The target is a polymerase beta nucleotidyltransferase domain-containing protein from Halobacteriales, possibly just one domain of it.

Target sequence: MRELAGTTVPGLGVEAIVRILEDAPVTLGVLYGSHARGEATARSDIDLAVEFDESLSSVERTRARLGIIERLSTELETDDVDVVPLSRAPEDLLETILDDGILVLGATDDVETYRGQPPVVSDRRDQLDAFDDVLDELERIV

Starting nanobody, numbered sequentially along the chain: QVQLVESGGGLVQAGGSLRLSCAASGSISSSAIVGWYRQAPGKQRELVAAIGDYYDIDYADSVKGRFTLSRDNAKNTVYLQMNSLKPEDTAVYYCNVVDRRRYWGQGTQVTVSS

Predicted starting complex, target first:
Amino acid sequence: MRELAGTTVPGLGVEAIVRILEDAPVTLGVLYGSHARGEATARSDIDLAVEFDESLSSVERTRARLGIIERLSTELETDDVDVVPLSRAPEDLLETILDDGILVLGATDDVETYRGQPPVVSDRRDQLDAFDDVLDELERIV
Amino acid sequence: QVQLVESGGGLVQAGGSLRLSCAASGSISSSAIVGWYRQAPGKQRELVAAIGDYYDIDYADSVKGRFTLSRDNAKNTVYLQMNSLKPEDTAVYYCNVVDRRRYWGQGTQVTVSS
């Protein structure tokens, strides 16, 4: 993963991205995808991965994520913006982010703590699946 | 590519109910945010309700307890059940999906008469 200082991202308003993330409740921000690889075209998505402040509830994270996307869309004049939480990134995507990404907010060492770790906490779908197993057991008792 | 088709808008008396539907064509990822915005004449578009990627639901304060957002993944459809409707709820309601980009429906009018 590269740091923004000494890195060129042609045709992308990186300064606006940095400003927007600095104003948001995030602690890490990484640009990835075609813009980070220097392969972007005029139609390329702007792909960001972020870590939200630990104090945010899940509802607050959703609101913050929508807020970041809305500001990016407005300032960069495009709807082709994607913002994903680092904690939700599948392993293959996370490896791509760590290998090819450009750090735009935070510290490289903090992002590297994600490398090679399986999800420590099950996503919401896994938690719901475990709850469904309990319900299935109760239904058999009826 | 995702296309969104809203339905269920209309005219209703205050205290009444409506159910809005948004059918999505195409694939929507598990990290998508899906929901509804509304825009009243002369006002800015505002978030009404959204289901986040943790299946949390965020409601605007003005609709909490009256509106219920739900999702049927098998039908690729999002619903907004609107109860105890007030004239202040009069607006064009837009389905919204955020999945690699922002997608909007064309909107459906909801009019609540006194």

Nothing here is measured; every structure and outcome is computed.

## Mutant 1

The starting nanobody, our template, receives p.Tyr55Arg in CDR2 and p.Arg101Ile in CDR3. Tyr55 has no lasting contact, while Arg101 lies against target Asp79 and forms a salt bridge with Asp80. Compared with the template, the pair is predicted to reduce affinity. The mutant cannot be placed reliably. Isoleucine cannot pair with a carboxylate, a plausible cost, though either edit could be responsible.

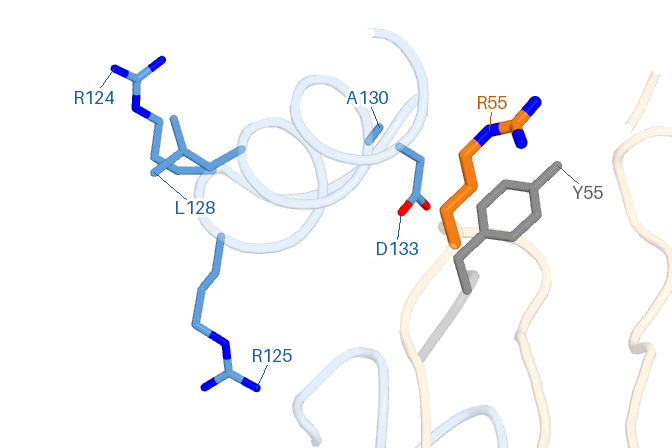
The p.Tyr55Arg site near target Arg124, Arg125 and Asp133, with the old side chain gray, the new one orange and target residues blue. Here and below, any dashes link polar atoms that lie close in one sampled model; a bond that most other predictions lack is treated as absent in the text.

## Mutant 2

Both p.Gly52Tyr and p.Tyr55Asp fall in CDR2, where Gly52 grazes target Thr62 and Tyr55 has no regular partner. In the calculation, they appear to compromise binding. No dependable binding mode emerges. A ring may not fit where glycine sat, but that edit is not isolated.

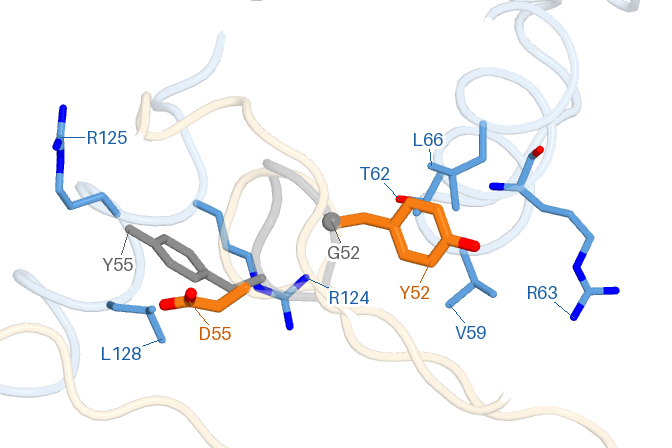
The p.Gly52Tyr and p.Tyr55Asp mutant laid onto the template's pose, with target Thr62, Leu66 and Arg124.

## Mutant 3

Next come p.Ala32Ser in CDR1 and p.Asp99Ser in CDR3, neither replacing a residue that consistently touches the target. With both included, the binder is expected to underperform the template. Its placement is uncertain, and the contacts offer no explanation.

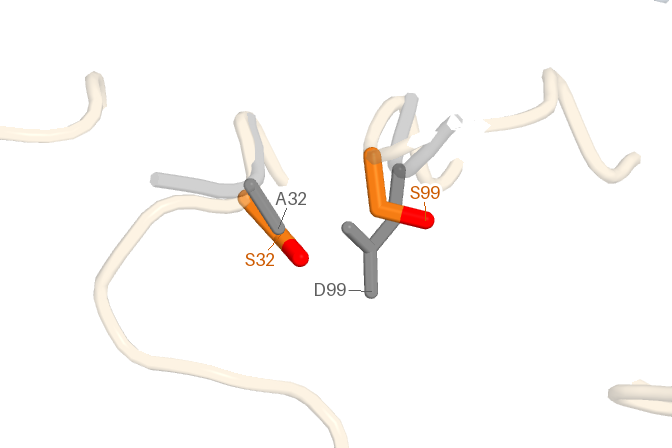
The p.Ala32Ser and p.Asp99Ser mutant laid onto the template's pose, with no target residue near enough to draw.

## Mutant 4

This mutant combines p.Asp56Leu and p.Ile57Val in CDR2. Asp56 rests against target Ser58 and Val59 and hydrogen-bonds to Thr62; binder Ile57 only brushes target Val59. There is reason to expect much weaker binding. The complex is unresolved, but leucine's side chain cannot supply that hydrogen bond, which may contribute.

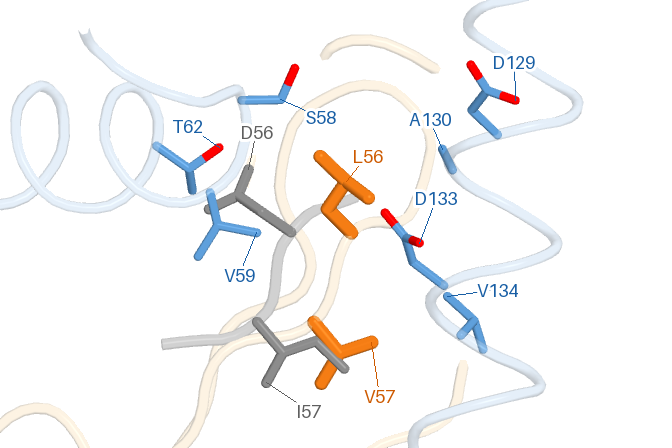
The p.Asp56Leu and p.Ile57Val sites, with target Ser58, Val59 and Thr62.

## Mutant 5

Here p.Asp99Ser stands alone, at a CDR3 position without a stable target partner. Incorporating it is predicted to reduce affinity sharply, and no trustworthy pose results. Contacts explain neither the drop nor why it exceeds that of mutant 3.

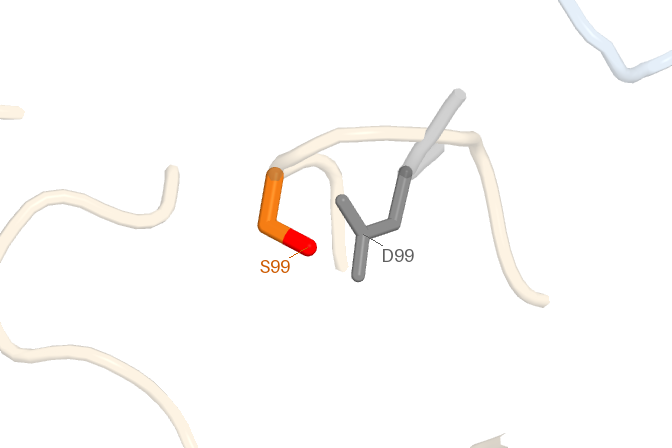
The p.Asp99Ser site, with no target residue within drawing range.

## Mutant 6

The edit is p.Asp58Tyr in CDR2, where the aspartate touches target Val59 and forms a salt bridge with Arg63. It is predicted to enhance affinity greatly. The tyrosine lies against both of those helix residues, and binder Arg102 gains contact with target Val81. A broad ring covering valine and the arginine side chain is probably worth more than an exposed ion pair, which competes with water. This mutant becomes the template.

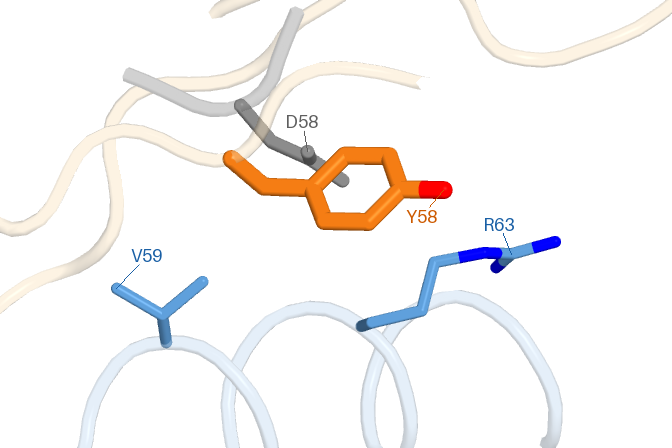
The p.Asp58Tyr site, with target Val59 and Arg63.

## Mutant 7

Now CDR2 takes p.Asp53Asn and p.Tyr55Leu. Asp53 forms salt bridges with target Arg65 and Arg88, and in this template Tyr55 leans on target Ala130. As modelled, the pair appears to compromise binding badly. Asn53 merely skims target Arg88, and Leu55 target Ala130. The binder moves, gaining a backbone hydrogen bond from its Ser31 but losing hydrogen bonds from its Tyr54 and Trp104. Removing the charge between two arginines is the likeliest cause.

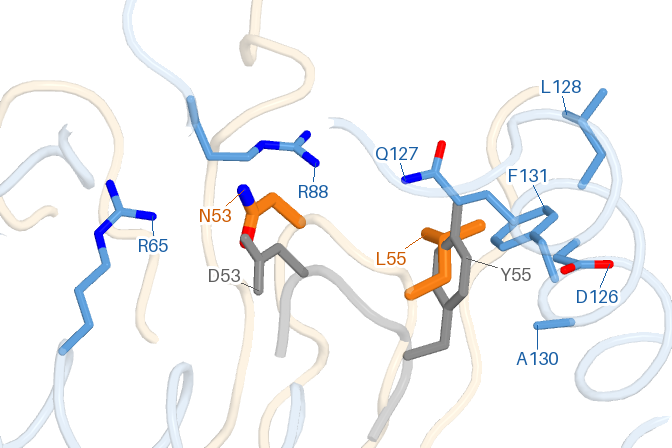
The p.Asp53Asn and p.Tyr55Leu sites, with target Arg65, Arg88 and Ala130.

## Mutant 8

The edits p.Asp53Ser and p.Asp56Ile replace the CDR2 partners of target Arg65 and Arg88, and of target Ser58, Val59 and Thr62, respectively. Carrying both, the binder is expected to fall far short of the template. No convincing complex forms in the model. Both carboxylates are gone, so their contributions cannot be separated.

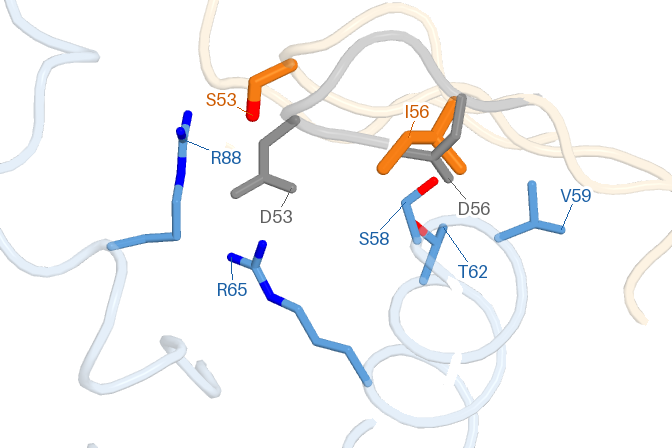
The p.Asp53Ser and p.Asp56Ile mutant laid onto the template's pose, with target Thr62, Arg65 and Arg88.

## Mutant 9

The single edit p.Ile57Asp changes a CDR2 residue that just reaches target Val59. We can expect it to make binding much weaker. The aspartate is equally peripheral, yet the binder repositions and its Asp56 loses the hydrogen bond to target Thr62, despite gains at Arg65 and Arg88. Isoleucine may help hold CDR2 in shape.

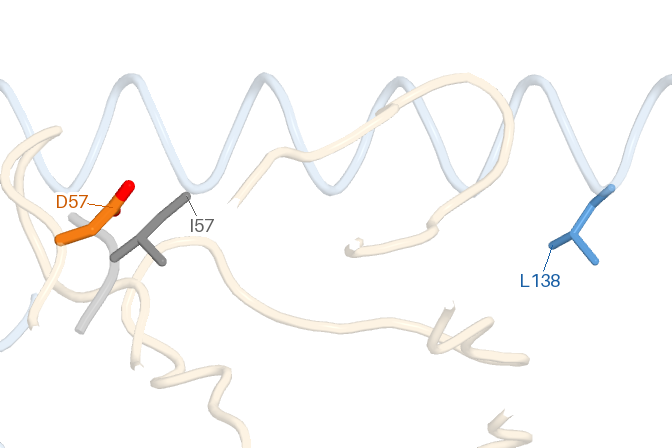
The p.Ile57Asp site, with target Leu138.

## Mutant 10

This one pairs p.Asp53Glu in CDR2 with p.Arg100Met in CDR3. Asp53 bridges target Arg65 and Arg88; Arg100 hydrogen-bonds through its backbone to target Asp82. Incorporating them is predicted to lower affinity substantially. Glu53 pairs with target Arg61 and Arg88 instead, and Met100 meets target Val84. The binder settles differently: its Arg101 swaps target Asp80 for Asp45, and its Asp56 loses the bond to target Thr62. Reach may matter as well as charge at position 53, although methionine could also drive the movement.

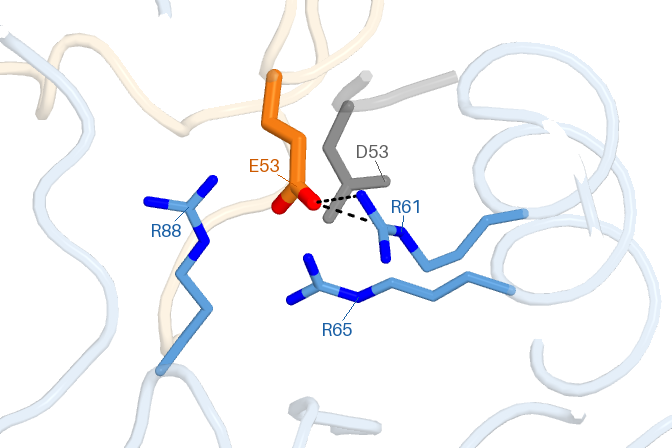
The p.Asp53Glu site, with target Arg61, Arg65 and Arg88.

## Mutant 11

Here p.Ile33Leu in CDR1 accompanies p.Arg100Gly in CDR3. Ile33 sits against target Thr62, Arg65 and Leu66, and Arg100 offers its backbone to target Asp82. Relative to the template, the pair is predicted to enhance affinity. Leu33 keeps target Arg65 and Leu66, and Gly100 keeps the backbone bond, suggesting that the arginine side chain is dispensable. Binder Val98 now reaches target Asp82, while binder Tyr54 trades its hydrogen bond to target Arg88 for contact with Val120. The fit may be easier, but neither edit can be credited alone. Both enter the template.

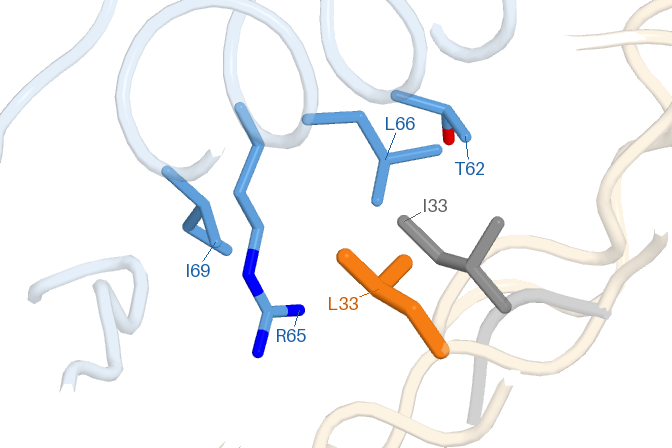
The p.Ile33Leu site, with target Thr62, Arg65, Leu66 and Ile69.

## Mutant 12

With p.Arg101Thr, we change the CDR3 residue that lies along target Asp79 and Asp80 and ion-pairs with the latter. Computationally, it appears to compromise binding. Threonine hydrogen-bonds to target Asp80 and the Asp79 backbone, and binder Tyr55 picks up target Arg125. A short, neutral side chain seems a poor substitute for a long cation on this acidic loop, consistent with mutant 1.

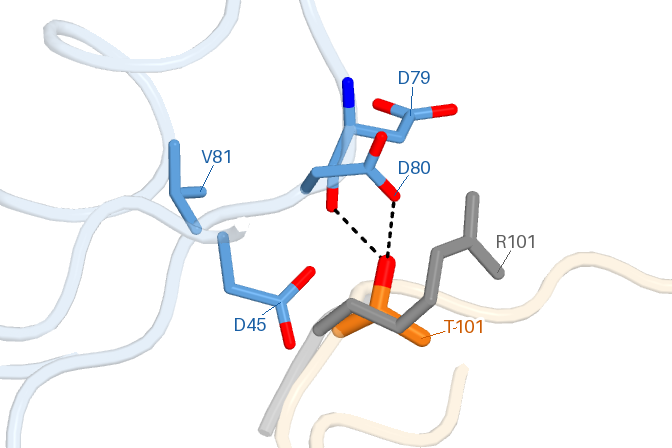
The p.Arg101Thr site, with target Asp45, Asp79 and Asp80.

## Mutant 13

The edits are p.Ile57Thr in CDR2 and p.Arg102Lys in CDR3. Ile57 grazes target Val59. Arg102 contacts target Ile69 and Val81, hydrogen-bonds to Ser73, and holds Asp79 by a salt bridge and a backbone-to-backbone bond. With these included, the binder is expected to trail the template by a wide margin. Yet both replacements keep those contacts, and only binder Arg101 slips off target Asp79. That hardly explains the loss; given mutant 9, I suspect position 57, without clearing the lysine.

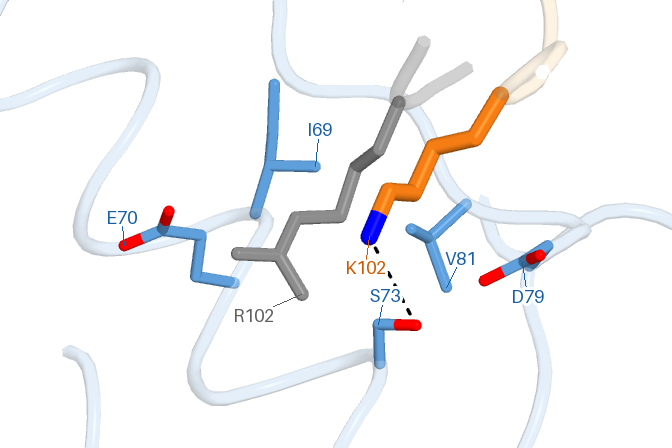
The p.Arg102Lys site, with target Ile69, Ser73, Asp79 and Val81.

## Mutant 14

We return to p.Asp99Ser, now in a template whose Asp99 lightly touches target Asp82. There is reason to expect binding that is neither appreciably stronger nor weaker. Serine makes the same glancing contact, and the edit is not retained. The contrast with mutant 5 suggests that its effect depends on the rest of the binder.

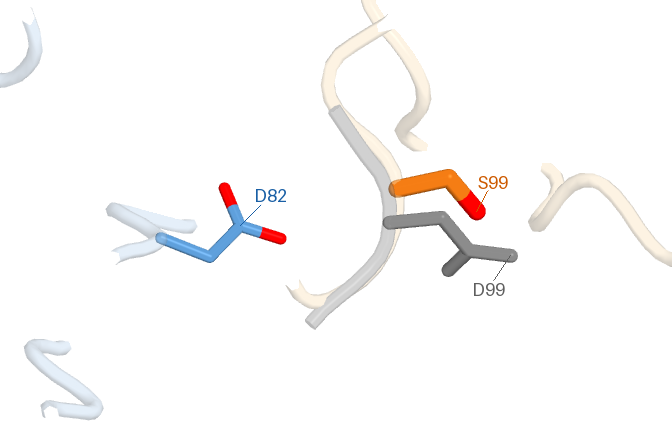
The p.Asp99Ser site, with target Asp82.

## Mutant 15

This mutant carries p.Ser31Asn in CDR1 and p.Val98Ile in CDR3. Ser31 has a backbone hydrogen bond to target Arg65, and Val98 nestles against target Ile69 and Asp82. Incorporating them is predicted to cut affinity markedly. Asn31 loses that bond and only brushes target Arg88; Ile98 keeps just target Ile69. Binder Arg102 also loses its salt bridge to target Asp79, and framework Leu47 leaves target Arg63. Extra bulk at 98 may unsettle CDR3, though asparagine could share the blame.

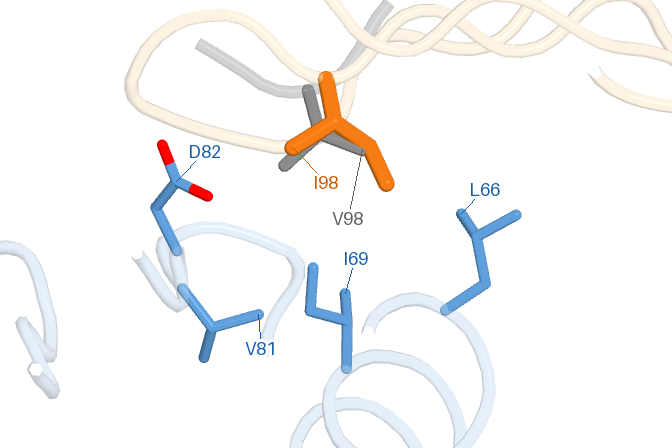
The p.Val98Ile site, with target Leu66, Ile69, Val81 and Asp82.

## Mutant 16

Here p.Ser31Ile in CDR1 joins p.Tyr55Asn in CDR2. Ser31 bonds through its backbone to target Arg65, while Tyr55 skims target Arg124 and Gln127. Compared with the template, they are predicted to enhance affinity. Ile31 keeps the bond and adds contact with target Val84 and Arg88. Asn55 has no persistent partner, but binder Tyr54 gains target Ser58 and Asp126. Added nonpolar burial at 31 is a likely reason, though it is not isolated. Both edits are kept.

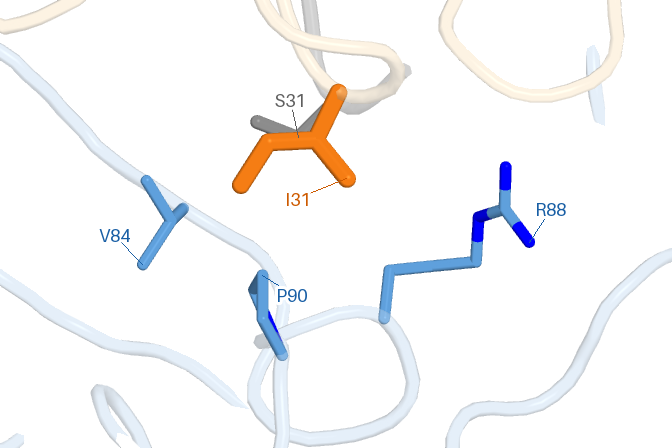
The p.Ser31Ile site, with target Val84, Arg88 and Pro90.

## The resulting design

Mutant 16 is the best overall, carrying p.Ser31Ile, p.Ile33Leu, p.Tyr55Asn, p.Asp58Tyr and p.Arg100Gly. It is predicted to bind far better than the start, with a confidently modelled interface.

Final sequence: QVQLVESGGGLVQAGGSLRLSCAASGSISSIALVGWYRQAPGKQRELVAAIGDYNDIYYADSVKGRFTLSRDNAKNTVYLQMNSLKPEDTAVYYCNVVDGRRYWGQGTQVTVSS

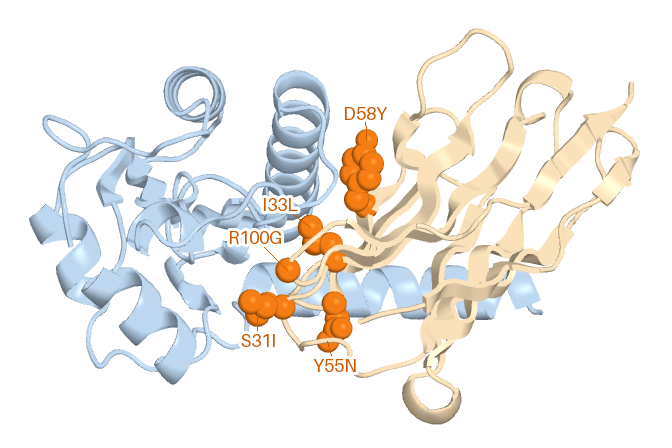
The final complex, with the target pale blue, the binder pale orange and side chains that differ from the start as orange spheres.

Along the target helix from Ser58 to Ser73, the predictions favor aromatic and aliphatic cover. The clearest case is binder Tyr58 over target Val59 and Arg63. Binder Leu33, Leu47, Tyr54 and Val98 also line that helix, and framework Tyr37 hydrogen-bonds to target Glu70. Beside it, binder Ile31 covers target Val84 and Arg88.

They also favor well-placed polar groups: binder Asp53 between target Arg65 and Arg88, binder Asp56 on target Thr62, and binder Arg101 and Arg102 on the target's Asp79–Asp80 loop, helped by framework Trp104. Binder position 100 seems to need only its backbone, and 55 can do without a ring.

The changes to avoid, as far as these predictions go, are removing the charge at binder 101 and replacing binder Ile57, however peripheral it looks. Altering Asp53 or Asp56, enlarging Gly52 or Val98, and shortening Arg102 also look unfavorable, although that evidence comes only from paired edits.